Designing a nanobody against a bacterial transposase

A proline at the start of a short helix lies in the middle of this site, with aspartates and hydrophobic side chains nearby. The target is a transposase from the Terrabacteria group, possibly just one domain of it, and the binder is a nanobody. Every structure and binding outcome here is a computer prediction, not a measurement.

Target sequence: MGKRLNEETRLQIVKEALAGIKVGVLARMYTIHPETIRGWIREHRDEITPDEIPLADEHVQELQRLQEVESRYEKAVKVLGEKELEIEILRELLKKKNPAYLKPTK

Starting nanobody: QVQLVESGGGLVQAGGSLRLSCAASGFTYDPPVMAWYRQAPGKEREWVAAIYVEVDYIKYADSVKGRFTISRDNAKNTVYLQMNSLKPEDTAVYYCYVLSLRRYWGQGTQVTVSA

A model of the two together, with the target as the first chain:
Amino acid sequence: MGKRLNEETRLQIVKEALAGIKVGVLARMYTIHPETIRGWIREHRDEITPDEIPLADEHVQELQRLQEVESRYEKAVKVLGEKELEIEILRELLKKKNPAYLKPTK
Amino acid sequence: QVQLVESGGGLVQAGGSLRLSCAASGFTYDPPVMAWYRQAPGKEREWVAAIYVEVDYIKYADSVKGRFTISRDNAKNTVYLQMNSLKPEDTAVYYCYVLSLRRYWGQGTQVTVSA
């Protein structure tokens, strides 16, 4: 369950989705369940023409930047996972060469 | 640099068909909104059809529903407007519109429908 928002704010979020901001980004930014936003999109998309979509607005540009930051975060988490696997491989190699390294460090 | 190259306009008899094309290039991101507008002499520019790419939705103005079809070639970033059953009131300059980080307009192509 998300926050209740007035009609103006819901329409703004739909316009941001039509402008290309992914629903997942909007859900996290506004703390609203993605399915709620998808429901608003279905309800309002036929009411909005392209000239009603805000553009060159600092708010929309910031949402696009946050979408890019989230993409970088997802990439960084992947790299961390790869590094963690690399550490486990090195520990296995040390375990075979020097059994004293078998002690847990955590 | 962004370029919108329109083609397909011309003179056609009422009841005829035309297909407009707009090749969009120079965009850093795939444009999320692609549309057609038109402007008849002495009237304000009006939207005709739009594709909202991220939400996979197409919207038509009531005056053209069932007669016009907007489509997109994903491989070429080209948007089309198939105009069937043309009427004299469809006479206008048709503009390609792309929304990305900015609003981009084509130079327009004349469509003239004779009685």
């Amino acid at each position: 369950m998300g926050k209740r928002l007035n009609e103006e704010t819901r329409l703004q979020i739909v316009k941001e989705a039509l402008a290309g901001i992914k629903v997942g980004v909007l859900a996290r930014m506004y703390t609203i369940h993605p399915e709620t936003i998808r429901g608003w999109i279905r309800e309002h998309r036929d009411e909005i023409t392209p000239d009603e979509i805000p553009l060159a607005d600092e708010h929309v540009q910031e949402l696009q930047r946050l979408q890019e930051v989230e993409s970088r975060y997802e990439k960084a988490v992947k790299v961390l996972g790869e590094k963690e696997l690399e550490i486990e491989i090195l520990r296995e190699l040390l375990k075979k060469k020097n059994p004293a390294y078998l002690k847990p460090t955590k | 640099q962004v370029q919108l190259v329109e083609s397909g306009g011309g003179l056609v008899q009422a009841g005829g068909s035309l297909r407009l094309s707009c090749a969009a290039s120079g965009f850093t991101y795939d444009p999320p909104v692609m549309a057609w507008y038109r402007q008849a002499p002495g009237k304000e520019r009006e939207w005709v059809a739009a594709i909202y790419v991220e939400v996979d939705y197409i919207k038509y103005a009531d005056s053209v529903k069932g007669r016009f079809t907007i489509s997109r070639d994903n491989a070429k970033n080209t948007v089309y407007l198939q105009m069937n059953s043309l009427k004299p009131e469809d006479t206008a300059v048709y503009y390609c519109y792309v929304l990305s980080l900015r609003r981009y307009w084509g130079q327009g192509t004349q469509v003239t429908v004779s009685a």

Numbering is sequential along each chain and follows no antibody scheme. All mutations are in the nanobody, and each mutant is compared with the working design, the best one so far.

1. Where does a mutant with isoleucine in place of Val33 stand against the working design? Result: level in predicted binding. This CDR1 side chain trades contact with the target's Pro50 for the target's Ile53, apparently an even exchange of hydrophobic partners. Valine stays.

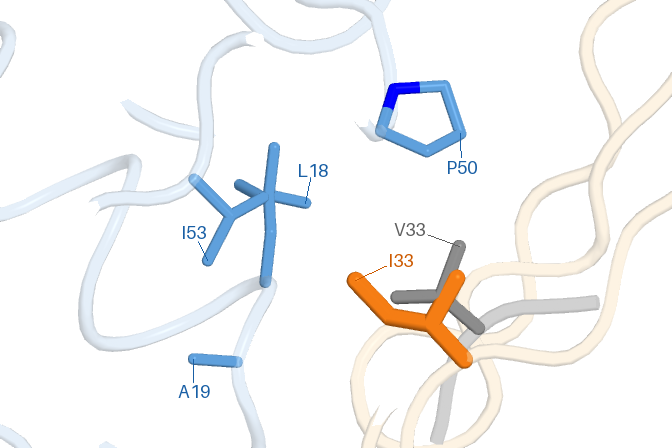
Isoleucine in place of Val33 near the target's Pro50 and Ile53, with the old side chain gray, the new one orange and target residues blue. Here and below, any dashes link polar atoms that lie close in one sampled model; a bond that most other predictions lack is treated as absent in the text.

2. Is methionine in place of Ala35 a help, a hindrance or neither? Result: a predicted hindrance. Alanine, at the end of CDR1, only grazes the target's Pro50, and the mutant cannot be placed reliably. There is probably too little room for a long side chain, so alanine stays.

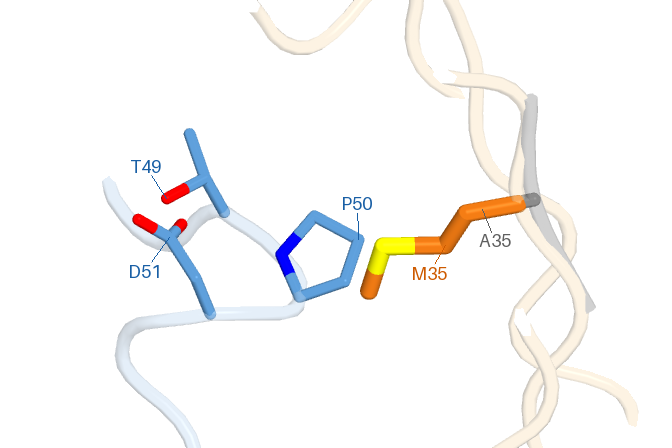
Methionine in place of Ala35, laid onto the earlier pose beside the target's Thr49, Pro50 and Asp51.

3. How is binding affected by arginine in place of Lys59, with lysine in place of both Arg102 and Arg103? Result: hardly at all, by prediction. In CDR2, Arg59 keeps the salt bridge to the target's Asp46. In CDR3, Lys102 remains peripheral, while Lys103 shifts a backbone hydrogen bond from the target's Ile53 to Asp51. Conserving the charges may explain the tolerance. None is adopted.

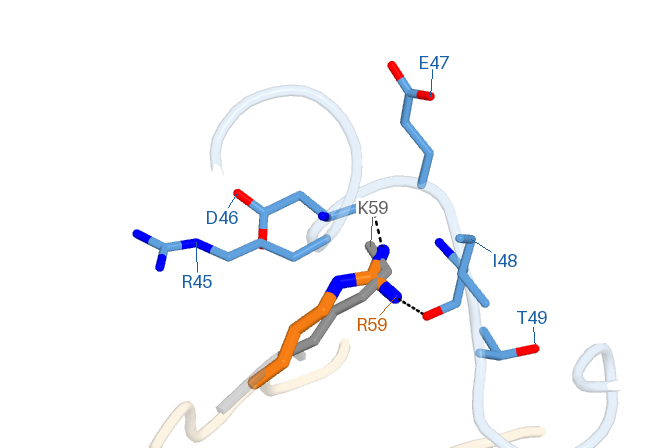
Arginine in place of Lys59, near the target's Asp46, Ile48 and Thr49.

4. How does leucine in place of Tyr97 alter the interaction? Result: its predicted strength is essentially unaltered. The tyrosine, at the base of CDR3, rests on the target's Pro50, which leucine scarcely reaches. New hydrogen bonds from the nanobody's Arg103 to the target's backbone may compensate. Tyrosine stays.

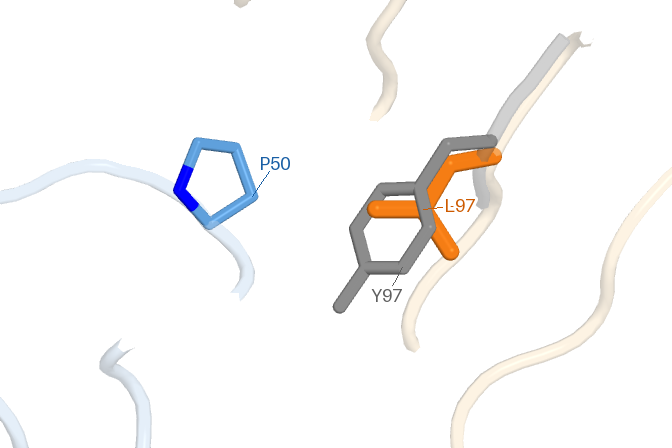
Leucine in place of Tyr97, beside the target's Pro50.

5. Would the nanobody bind better or worse with glutamate in place of Arg103? Result: neither, it is expected to bind similarly. Glutamate loses the hydrogen bond to the backbone of the target's Ile53 but still leans on its Leu55. Neither that bond nor the positive charge seems essential. Arginine stays.

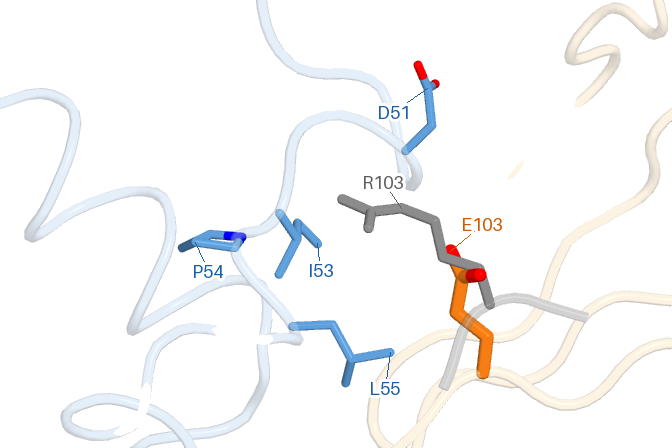
Glutamate in place of Arg103, near the target's Ile53 and Leu55.

6. A mutant with tyrosine in place of Val55, glutamine in place of Tyr57 and proline in place of Arg102 binds better: agree or disagree? Result: disagree, it is predicted to bind far worse. In CDR2, Val55 nestles among the target's Ala17, Leu18 and Ile41, while Tyr57 lies against its Arg45 and Asp46. The mutant has no dependable placement. Crowding, loss of a ring or a proline-constrained CDR3 could each contribute, and all are dropped.

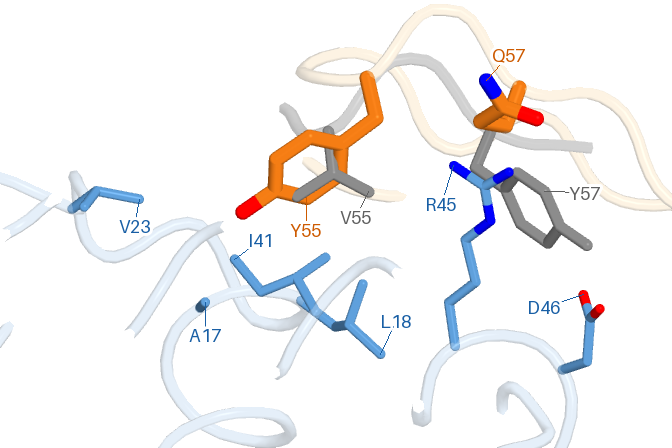
Tyrosine in place of Val55 and glutamine in place of Tyr57, near the target's Ala17, Leu18, Ile41, Arg45 and Asp46.

7. Where does alanine in place of Ser100 leave the nanobody? Result: level with the working design in predicted binding. Either CDR3 residue only brushes the target's Leu55, so the hydroxyl seems dispensable. Serine stays.

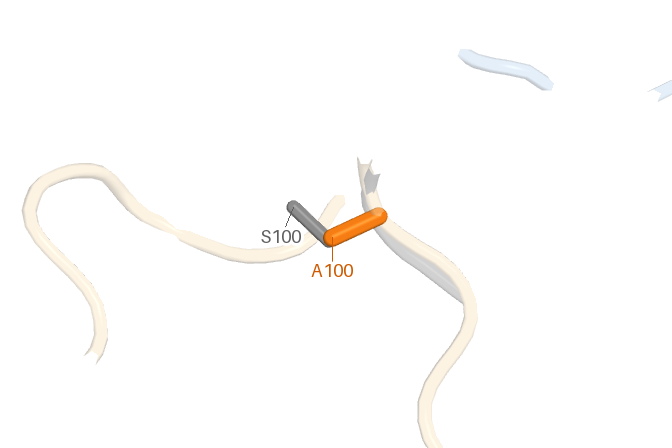
Alanine in place of Ser100, with no target residue close enough to draw.

8. What is the verdict on arginine in place of both Tyr52 and Tyr57, with asparagine in place of Leu101? Result: a large predicted hindrance. Tyr52, in CDR2, touches the target's Leu18 and Ile53 and hydrogen-bonds to its Ile48 backbone. Leu101, in CDR3, meets the target's Gln64. No reliable complex emerges. Replacing rings with positive charges near a hydrophobic patch and the target's Arg45 is a plausible cause, though no mutation is isolated. All are discarded.

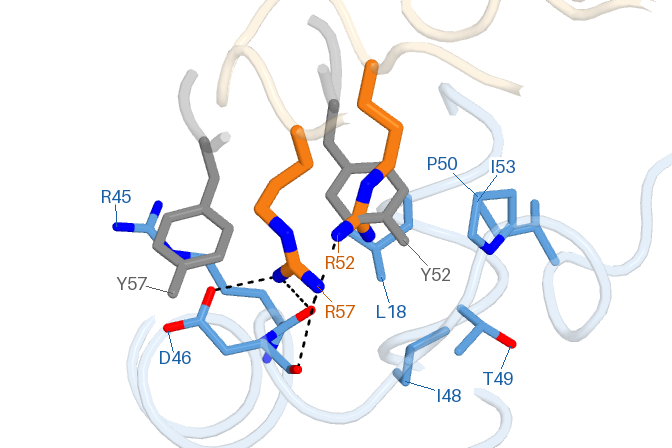
Arginine in place of Tyr52 and Tyr57, near the target's Leu18, Arg45, Asp46 and Ile53.

9. How is binding affected by isoleucine in place of Val33, phenylalanine in place of Tyr57 and arginine in place of Leu101? Result: positively, the model predicts. Ile33 again reaches the target's Ile53. Phe57 still lies against the target's Arg45 and Asp46, without tyrosine's hydrogen bond. Arg101 exchanges contact with the target's Gln64 for a salt bridge to its Glu68. Ile33 alone was neutral, so the gain presumably needs at least one of the others. All three enter the working design.

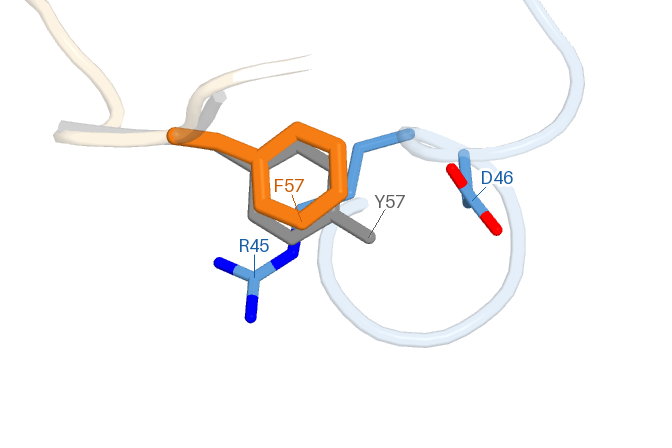
Phenylalanine in place of Tyr57, beside the target's Arg45 and Asp46.

10. How do leucine in place of Tyr52, isoleucine in place of Leu99 and glutamine in place of Arg103 alter the interaction? Result: it is predicted to be greatly diminished. The mutant's position is too uncertain to read contacts from. Leucine cannot make Tyr52's side-chain hydrogen bond, and isoleucine reshapes a CDR3 contact with the target's Ile53 and Leu55. Losing Tyr52 is the common thread with mutant 8, which suggests but does not prove its importance. None is kept.

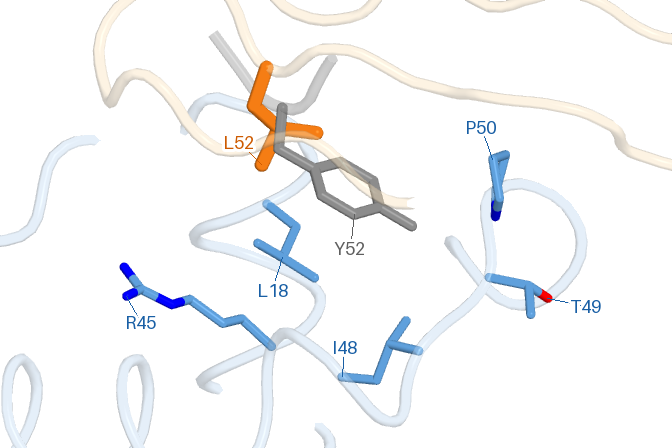
Leucine in place of Tyr52, laid onto the earlier pose near the target's Leu18, Ile48 and Pro50.

11. Would binding be better or worse with threonine in place of Tyr29? Result: neither, it should be similar by prediction. Neither side chain at this CDR1 position makes steady contact with the target. Tyrosine stays.

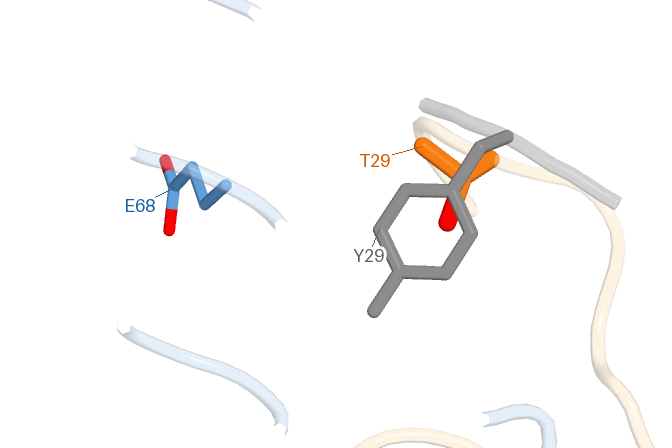
Threonine in place of Tyr29, with the target's Glu68.

12. Histidine in place of Phe57 makes a better binder: agree or disagree? Result: disagree, predicted binding is about equal. Histidine keeps a ring against the target's Arg45 and Asp46 and hydrogen-bonds to both, but the nanobody's Lys59 loses its salt bridge to that aspartate. These changes may cancel. Phenylalanine stays.

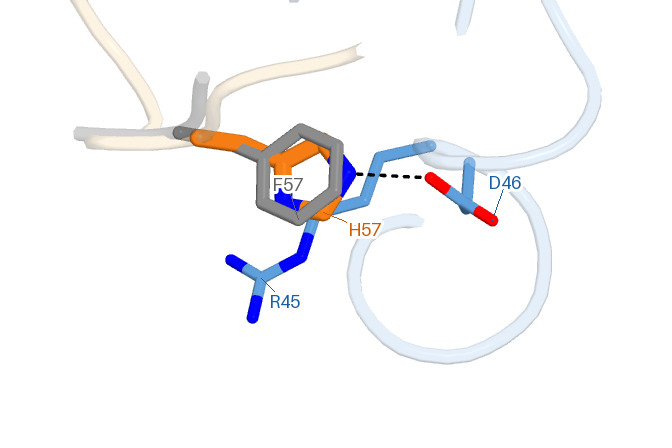
Histidine in place of Phe57, beside the target's Arg45 and Asp46.

13. Where does a mutant with asparagine in place of Ser100, leucine in place of Arg102 and glutamate in place of Arg103 stand? Result: behind the working design in predicted binding. Positions 100 and 102 lose their faint target contacts, and Glu103 loses the hydrogen bond to the target's Ile53 backbone. Glu103 alone was tolerated earlier, so these small losses explain little, and a change in CDR3's charge or shape may matter more. All are dropped.

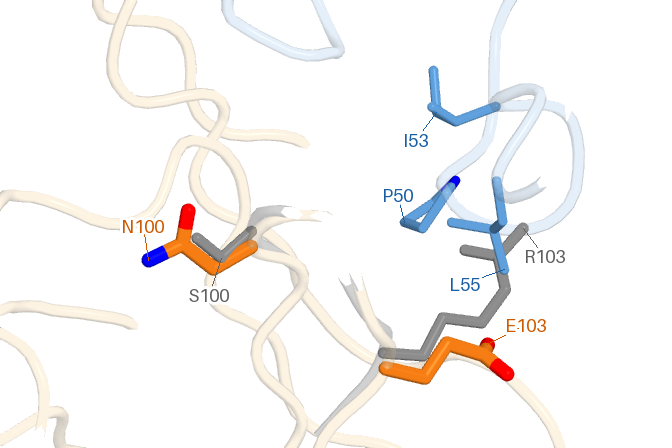
Glutamate in place of Arg103 and asparagine in place of Ser100, near the target's Pro50, Ile53 and Leu55.

14. Is threonine in place of Leu99 a help, a hindrance or neither? Result: a predicted help. The smaller side chain gives up the target's Ile53 but keeps its Leu55, and the nanobody's Tyr29 now meets the target's Glu68. The loops may settle more comfortably, though the contacts do not establish why. Threonine joins the working design.

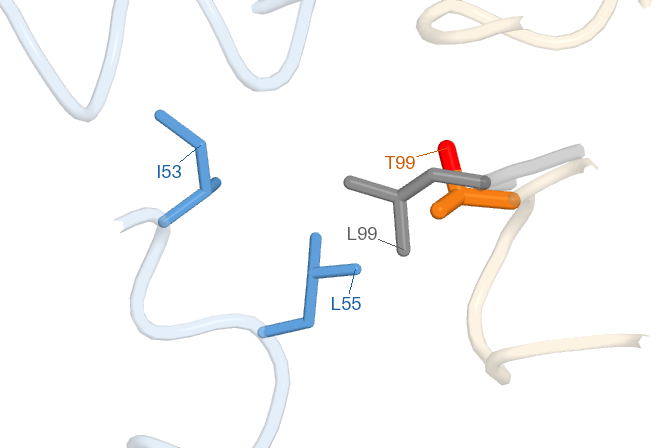
Threonine in place of Leu99, near the target's Ile53 and Leu55.

15. How is binding affected by serine in place of Phe57? Result: negatively, according to the prediction. Serine still touches the target's Arg45 but loses its Asp46. Since histidine was tolerated, the likely problem is the missing ring surface rather than polarity. Phenylalanine stays.

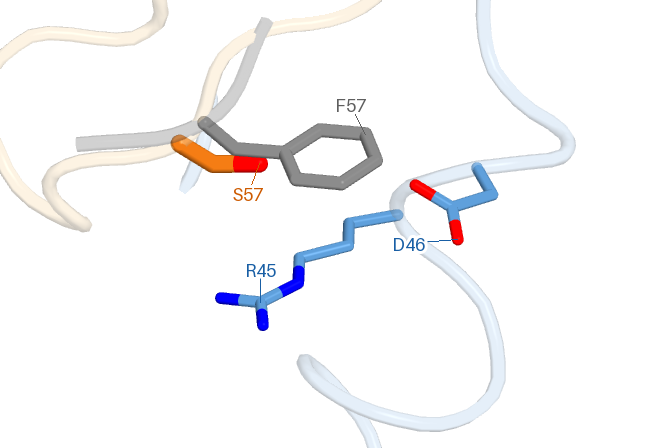
Serine in place of Phe57, beside the target's Arg45 and Asp46.

16. How do glycine in place of Tyr29, tyrosine in place of Phe57 and glutamate in place of Arg103 alter the interaction? Result: predicted binding is much the same. Gly29 loses contact with the target's Glu68, and Glu103 loses its backbone hydrogen bond and most contact with the target's Leu55. Tyr57 restores a hydrogen bond to the target's Asp46. The changes may offset one another or each be minor. None is adopted.

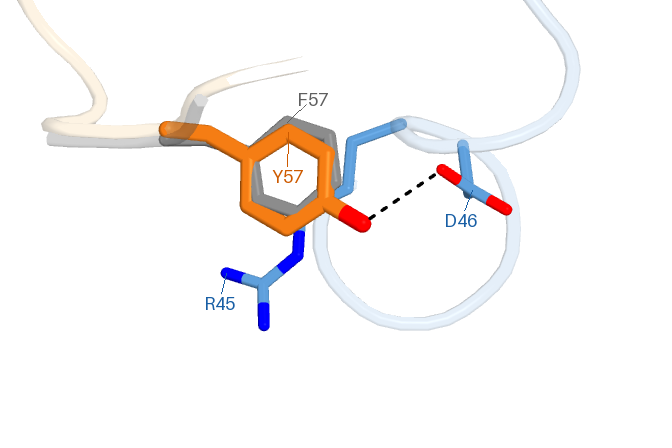
Tyrosine in place of Phe57, beside the target's Arg45 and Asp46.

17. Would the nanobody bind better or worse with asparagine in place of Pro32? Result: better, the model predicts. In CDR1, proline touches the target's Ala19, while asparagine also reaches its Gly20, perhaps helped by a freer backbone. The gain comes even though the nanobody's Tyr29 loses its packing and Arg101 its salt bridge with the target's Glu68. Asparagine is kept.

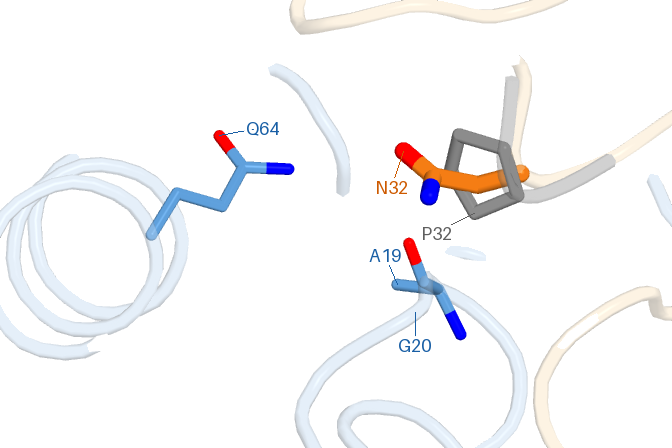
Asparagine in place of Pro32, near the target's Ala19, Gly20 and Gln64.

Mutant 17 is the best design overall, carrying Asn32, Ile33, Phe57, Thr99 and Arg101. It is predicted to bind far better than the starting nanobody, with moderate confidence in the modelled interface.

Final nanobody: QVQLVESGGGLVQAGGSLRLSCAASGFTYDPNIMAWYRQAPGKEREWVAAIYVEVDFIKYADSVKGRFTISRDNAKNTVYLQMNSLKPEDTAVYYCYVTSRRRYWGQGTQVTVSA

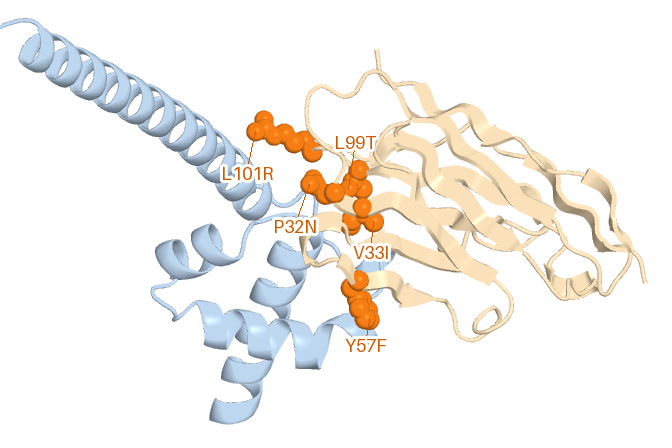
The final complex, with the target pale blue, the nanobody pale orange and side chains that differ from the start as orange spheres.

The predictions favor a binder that cradles the target's Pro50 with Tyr37, Trp47, Ala50 and Tyr52, and covers the target's Ala17, Leu18 and Ile41 with the compact, hydrophobic Val55. The binder's Glu54 and Lys59 supply opposite charges for the target's Lys22 and Asp46. Most of these roles are read from contacts rather than tested singly.

Against the target's Arg45 and Asp46, the predictions favor a ring at position 57, whether phenylalanine, tyrosine or histidine. They also prefer asparagine to proline at 32 and threonine to leucine at 99. Ile33 and Arg101 are supported only as part of a combination, while positions 29 and 103 look permissive and contact with the target's Glu68 seems optional. The changes they disfavor are a long side chain at 35, a small one at 57 and, on evidence from combined mutations, replacing Tyr52, enlarging Val55 or stripping CDR3 of its neighboring arginines' charge.